User: A phenylalanine sits on one of this target's helices, among leucines and alanines. How does a binder meet it?

Expert: The target is a DUF4829 domain-containing protein from Clostridium, possibly just one domain of it. A 71-residue minibinder lays its strands across that greasy patch. All structures and shifts in binding here come from computation, not experiment.

User: Here is the target: MNIIPKIITTILMSTLLTNLPYDKIDIKKNIPISIGKEQLLHKKDNLITPEQTKAQIELFKQALDEFGATSPEQVISIWVKTEKTRNGVYHYSVACKELKRKIIEDLGAPKDTYWIYGVSSPWLDRYEVISKNKISDTEYIVKLKFFWSTSSGPFNTTENTLKIIQSGDTWCVKEVI

And the starting design: MRLEAEDYNIEAKELKKLGDFVLYKLWMEDKETGEKFKAYAVGILDEDENTLELLFASKDGIFTVRAKILD

Structure prediction before any mutation:
Amino acid sequence: MNIIPKIITTILMSTLLTNLPYDKIDIKKNIPISIGKEQLLHKKDNLITPEQTKAQIELFKQALDEFGATSPEQVISIWVKTEKTRNGVYHYSVACKELKRKIIEDLGAPKDTYWIYGVSSPWLDRYEVISKNKISDTEYIVKLKFFWSTSSGPFNTTENTLKIIQSGDTWCVKEVI
Amino acid sequence: MRLEAEDYNIEAKELKKLGDFVLYKLWMEDKETGEKFKAYAVGILDEDENTLELLFASKDGIFTVRAKILD
Repeated sequence: MNIIPKIITTILMSTLLTNLPYDKIDIKKNIPISIGKEQLLHKKDNLITPEQTKAQIELFKQALDEFGATSPEQVISIWVKTEKTRNGVYHYSVACKELKRKIIEDLGAPKDTYWIYGVSSPWLDRYEVISKNKISDTEYIVKLKFFWSTSSGPFNTTENTLKIIQSGDTWCVKEVI
Repeated sequence: MRLEAEDYNIEAKELKKLGDFVLYKLWMEDKETGEKFKAYAVGILDEDENTLELLFASKDGIFTVRAKILD
């Protein structure tokens, strides 16, 4: 099975994730890394070689490996940015080590487009947290529902069920169920 | 190394270099809110302008910043 079909659907629980205050507070700092070749770092004279692309991406993968979310809520907030941007970098950044390896196996190593997938339509309209079940002090099972639209209006929904665990001082997605 | 971006004061420590790119650990300070946080970034030097272009990951997300090197 590949990981993308398992990444399906969300219901938004607005008070749980503070989406309203979050949207107002972080607009300046959450200008996303634009997806595609134009977001690769390069010297001013535009001599981007395959070796330079590979080096940058390998180092950026290491930066993502050092990243750690500080709460289950932050894991969810970052996770859903992939659906908003069609860039798997956000799933990778909050994935636990084994899931990171599976993402690489399923999508390949990041390239000059990082992990861009899908097309411009349908696009994510919103997401919802269907449930957030505390299994223990260090484990949650979270169901997300995603609502997709086209220019003709609502299109379909998809869901993700995430096992989110604490590993050391940080939280990550261990599994997409 | 000390850096200044439009929205941030930054202290950077080199962790690893590979070709023209450097992996940094960063200590960030948001100029508007005063919030301080750690981040990790890949940077490349723009020698003509004495600036770094940084692609970084932090607890608040992943984004790019252009920063002047202050020495």

What happens in the first round, when binder leucine 55 goes to isoleucine?

Expert: The variant is far inferior by the score. Leu55, on strand 5, rests against the target's Leu41 and that phenylalanine, Phe60. With isoleucine, no reliable binding arrangement emerges. The two are equally greasy, but isoleucine branches nearer the backbone, so shape probably matters here.

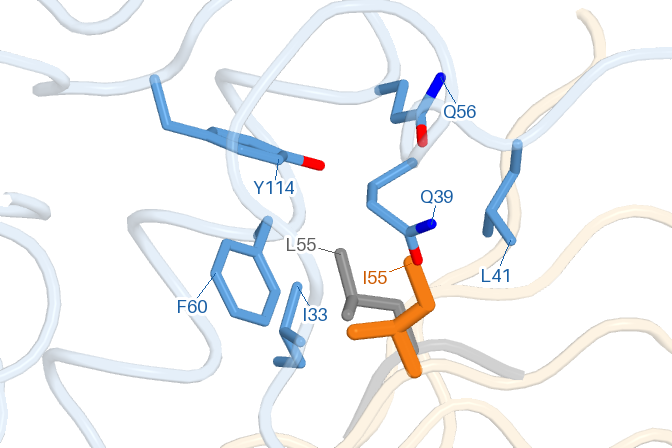
Leucine 55 to isoleucine, overlaid on the earlier pose near target Leu41 and Phe60, with the old side chain gray, the new orange and target residues blue. Dashes in these pictures mark polar contacts in a single prediction; the text goes by what most predictions agree on, which may be fewer bonds.

User: What about leucine 55 to valine, with glycine 61 to aspartate?

Expert: By the score, that pair is much inferior, and its placement is uncertain. Valine also branches early and may not reach Leu41 and Phe60. However, Gly61, in a loop grazing target Lys81, gains bulk and charge too, so the blame cannot be assigned.

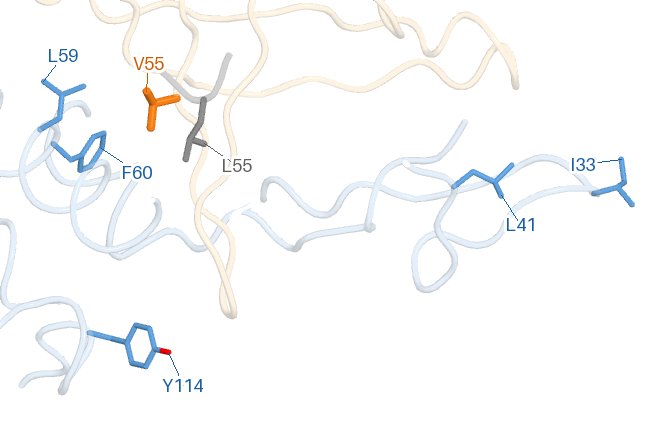
Leucine 55 to valine, with target Leu41, Leu59 and Phe60.

User: And valine 42 to methionine, with leucine 54 to isoleucine?

Expert: These give a greatly inferior score. Val42, on strand 4, nestles against target Leu41, Leu59 and Phe60, while Leu54 only brushes Leu41. The variant has no dependable pose. Methionine may crowd the patch, though its effect is not isolated.

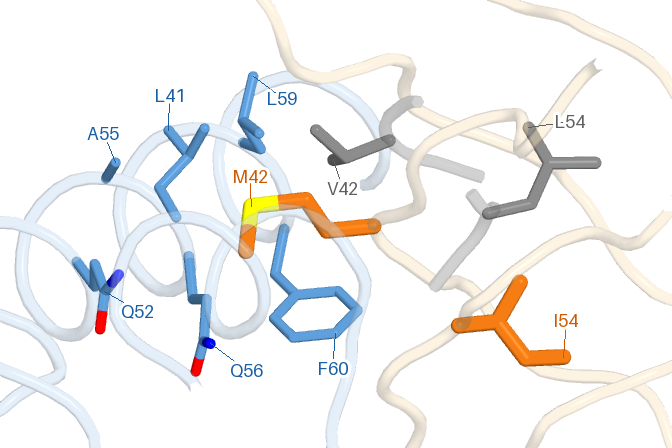
Valine 42 to methionine and leucine 54 to isoleucine, near target Leu41, Leu59 and Phe60.

User: Suppose leucine 55 to valine comes with aspartate 60 to leucine?

Expert: The score rates it far inferior, with no clear docking. Binder Asp60 is a loop residue that hardly meets target Lys81. Either change could be responsible, but every variant with an early-branching residue at 55 has fared badly.

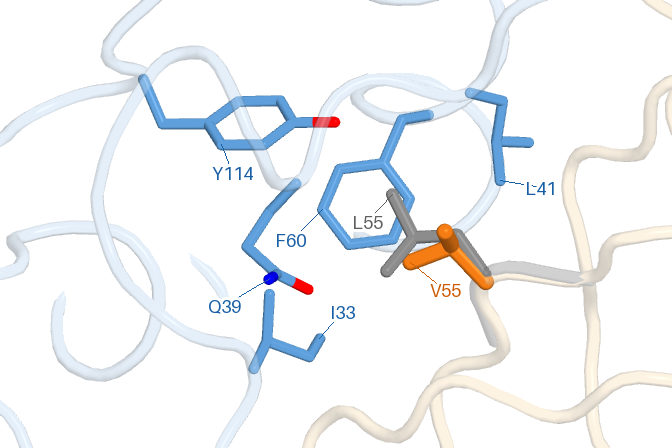
Leucine 55 to valine, overlaid on the earlier pose beside target Leu41 and Phe60.

User: How does aspartate 20 to arginine do?

Expert: It comes out heavily inferior by the score. From its loop, Asp20 forms a salt bridge with target Lys43 and a hydrogen bond to Gln52. Arginine leaves the pose unresolved, plausibly because a long, positive side chain cannot replace a short hydrogen-bond acceptor beside a lysine.

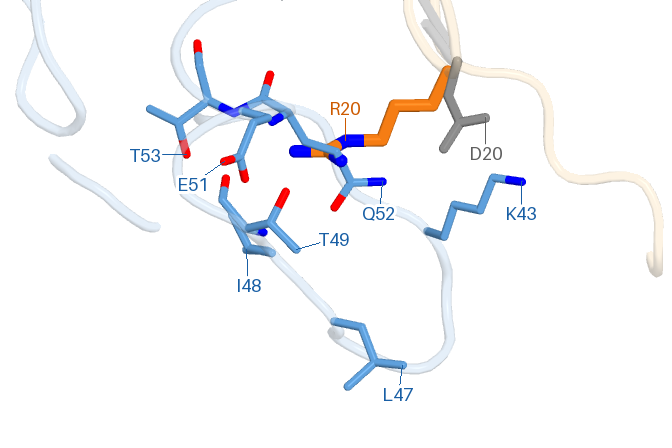
Aspartate 20 to arginine, overlaid on the earlier pose near target Lys43 and Gln52.

User: What of glutamate 32 to tryptophan?

Expert: On the score, it is inferior by a wide margin. Glu32 lies in a loop with no consistent target contact, yet the variant cannot be placed reliably. The contacts do not explain this.

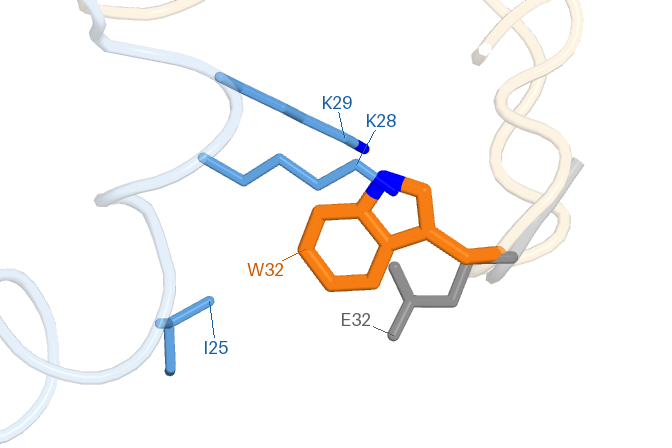
Glutamate 32 to tryptophan, overlaid on the earlier pose near target Ile25, Lys28 and Lys29.

User: Take tyrosine 40 to phenylalanine, plus aspartate 60 to glutamate.

Expert: Together they are far inferior by the score. Tyr40, on strand 4, leans on target Ala63 and Glu66, while Asp60 skims Lys81. Removing a hydroxyl and lengthening an acid seem mild, but no trustworthy pose remains, and the two effects cannot be separated.

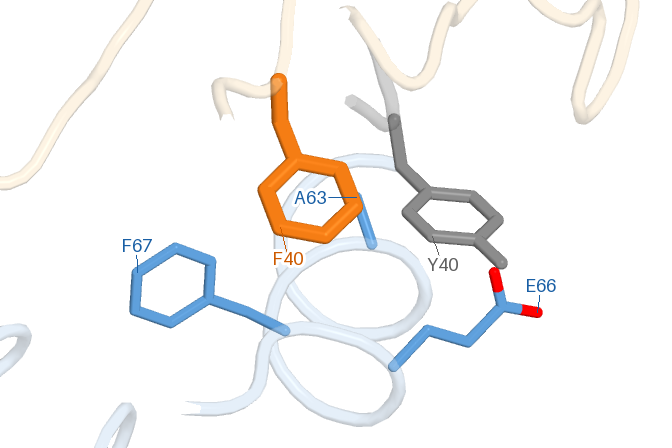
Tyrosine 40 to phenylalanine, with target Ala63, Glu66 and Phe67.

User: And glutamate 47 to proline?

Expert: The score marks it as much inferior, so the starting design is still the best design so far. Glu47 has no lasting contact with the target, and the variant's position is uncertain. Proline might distort this loop, but the contacts offer no explanation.

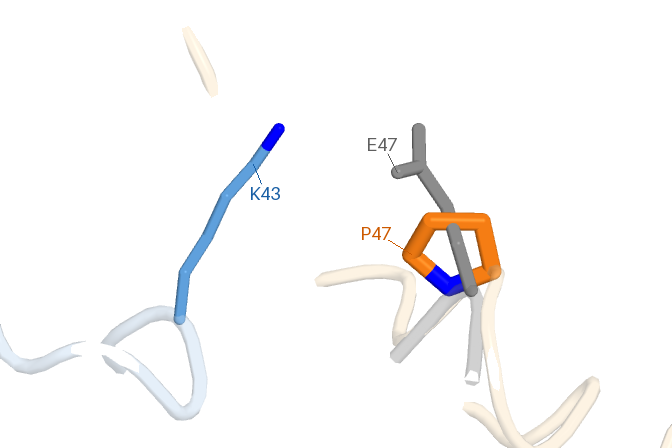
Glutamate 47 to proline, overlaid on the earlier pose near target Lys43.

User: What comes of phenylalanine 21 to glutamine, with lysine 59 to proline?

Expert: This pair is superior by the score, and both changes carry forward. Phe21, on strand 3, lay against target Leu41, Gln52, Ala55 and Gln56. Glutamine keeps the last two contacts and adds a hydrogen bond to Gln56, so an amide seems to suit this partly polar edge. In the loop, Pro59 rests on target Gln74, where Lys59 made a backbone hydrogen bond. Neither change can take the credit alone.

Meanwhile, binder Asp20 loses its contact and salt bridge with Lys43, and binder Asp30 its salt bridge with target Lys29. Those charge pairs appear dispensable.

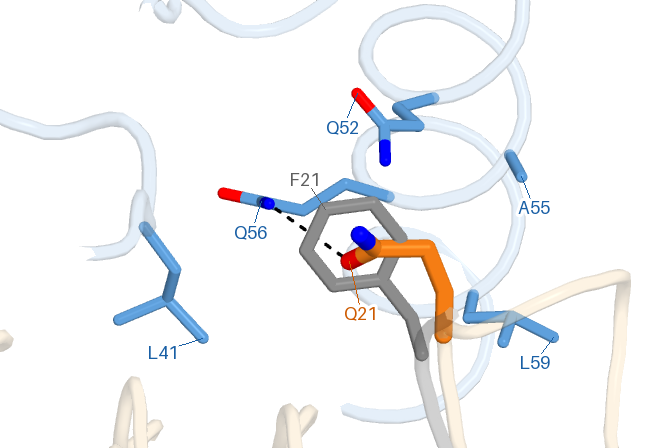
Phenylalanine 21 to glutamine, with target Gln52, Ala55 and Gln56.

User: From that design, how does alanine 57 to proline fare?

Expert: It is far inferior by the score to the best design so far. Ala57, on strand 5, touches target Phe60. Proline still meets Phe60, but in a different pose that also involves target Leu12. Proline lacks the backbone hydrogen that strands use to pair, so it may disturb the sheet.

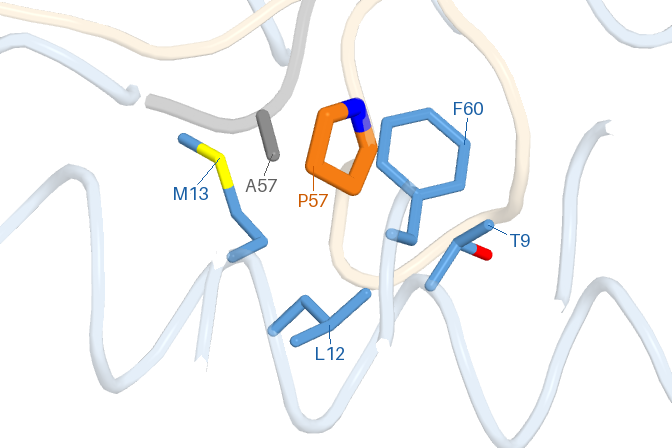
Alanine 57 to proline, with the old binder overlaid on the new pose near target Leu12 and Phe60.

User: What about lysine 16 to threonine and aspartate 20 to leucine?

Expert: The result is a sharply inferior score and no settled pose. Lys16, on strand 2, lies against target Leu59, and threonine may be too short for that. Leucine cannot make Asp20's side-chain hydrogen bond to Gln52. Either loss might matter.

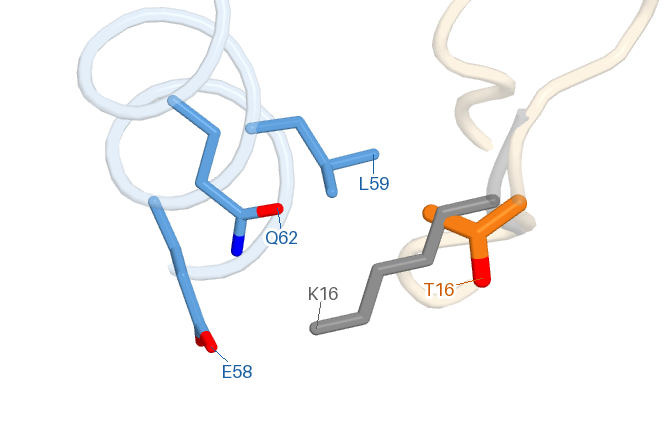
Lysine 16 to threonine, overlaid on the earlier pose near target Glu58, Leu59 and Gln62.

User: And alanine 41 to isoleucine?

Expert: That variant is inferior by a long way on the score, and its docking is unclear. Ala41, on strand 4, only grazes target Ala63, so the contacts say little. The extra bulk might upset the binder's own packing.

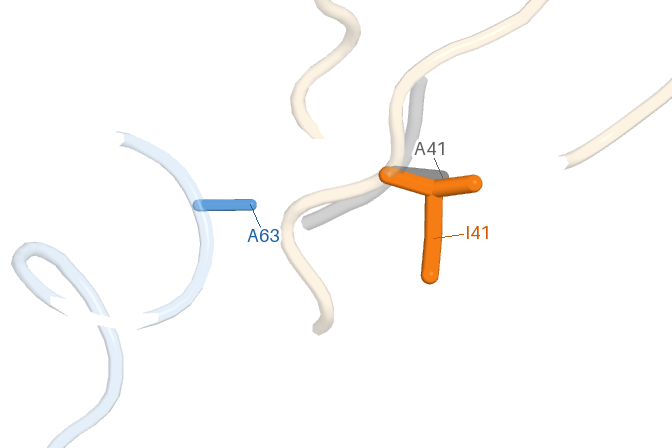
Alanine 41 to isoleucine, overlaid on the earlier pose near target Ala63.

User: How about aspartate 20 to histidine, with aspartate 60 to glutamine?

Expert: By the score, it is greatly inferior. Two acids go at once, one bonded to target Gln52 and one just brushing Lys81, and no convincing pose results. Histidine may not match aspartate's bonding geometry, but the change at 60 could also contribute.

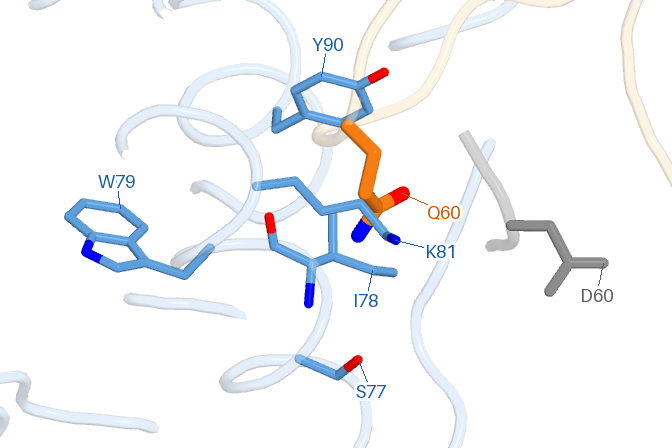
Aspartate 60 to glutamine, overlaid on the earlier pose near target Ile78, Lys81 and Tyr90.

User: What does alanine 57 to isoleucine do?

Expert: It is superior by the score and joins the best design so far. Where alanine touched Phe60, isoleucine reaches target Ala63, Leu64 and Phe67. Binder Tyr40 now meets Phe67 too, and binder Asp60 gains a backbone hydrogen bond to Lys81. Isoleucine likely fills greasy space that alanine left open and, unlike proline, sits comfortably in a strand.

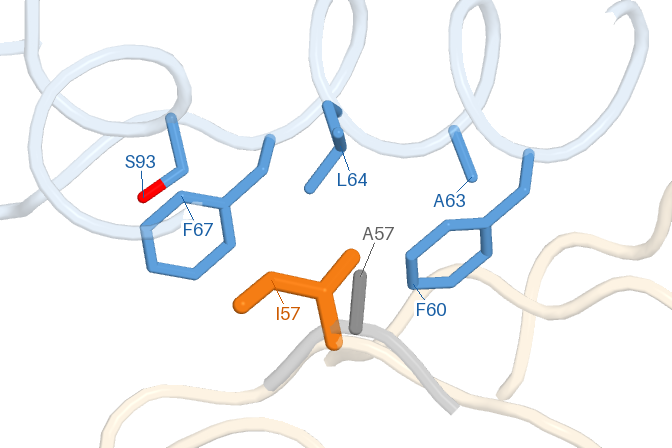
Alanine 57 to isoleucine, with target Phe60, Ala63, Leu64 and Phe67.

User: And on that design, aspartate 20 to leucine by itself?

Expert: The score finds it far inferior, so aspartate stays. Asp20 touches and hydrogen-bonds to target Gln52, whereas the leucine variant has no reliable pose. Since the Lys43 salt bridge is already gone, this suggests that the short acid matters for its bond to Gln52, or perhaps for the shape of its loop.

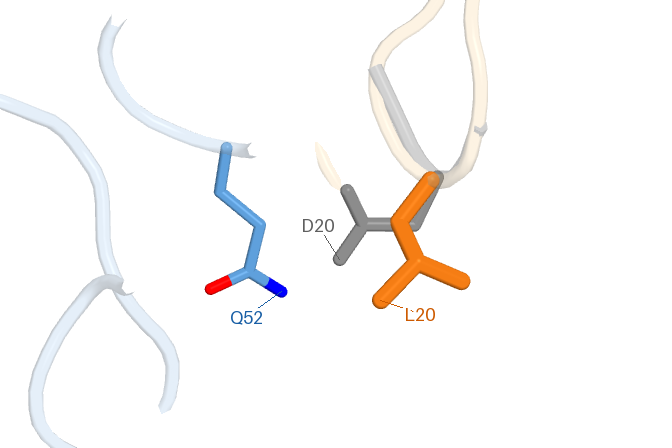
Aspartate 20 to leucine, overlaid on the earlier pose beside target Gln52.

User: Which design is best overall?

Expert: The one combining phenylalanine 21 to glutamine, lysine 59 to proline and alanine 57 to isoleucine. It is far superior to the start by the score, and its interface is predicted with confidence.

Its sequence is: MRLEAEDYNIEAKELKKLGDQVLYKLWMEDKETGEKFKAYAVGILDEDENTLELLFISPDGIFTVRAKILD

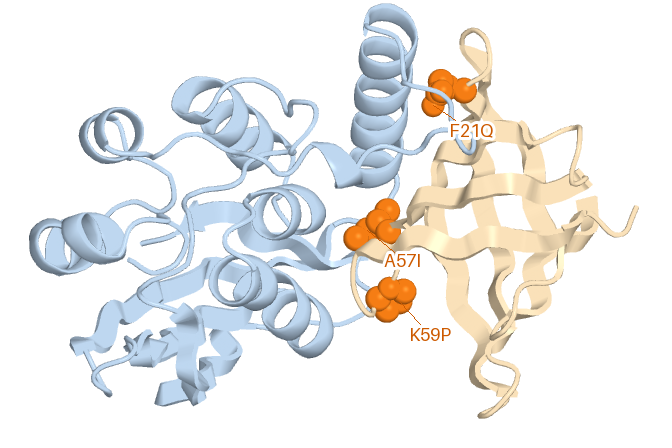
The final complex, with the target pale blue, the binder pale orange and side chains that differ from the start as orange spheres.

User: So what does this target want from a binder?

Expert: The predictions favor well-fitted hydrophobic side chains around target Phe60. Binder Val42 and Leu55 cover it, with Leu55 also meeting Leu41, while Ile62 bridges Phe60, Val89 and Tyr90. Ile57 and Tyr40 extend the cover to Phe67. Binder Lys16, Leu18 and Leu23 lie against target Leu59, and Ile44 against Leu41, His42 and Lys43.

At the edges, they favor short or moderate polar side chains: Asp20 bonding to Gln52, and Gln21 to Gln56. Gln21 is supported only together with Pro59, which rests on Gln74, next to the backbone bond from Asp60 to Lys81.

The predictions argue against replacing Asp20, early branching at 55, proline at 47 or 57, and bulk such as isoleucine at 41 or tryptophan at 32, even where a position makes little contact with the target.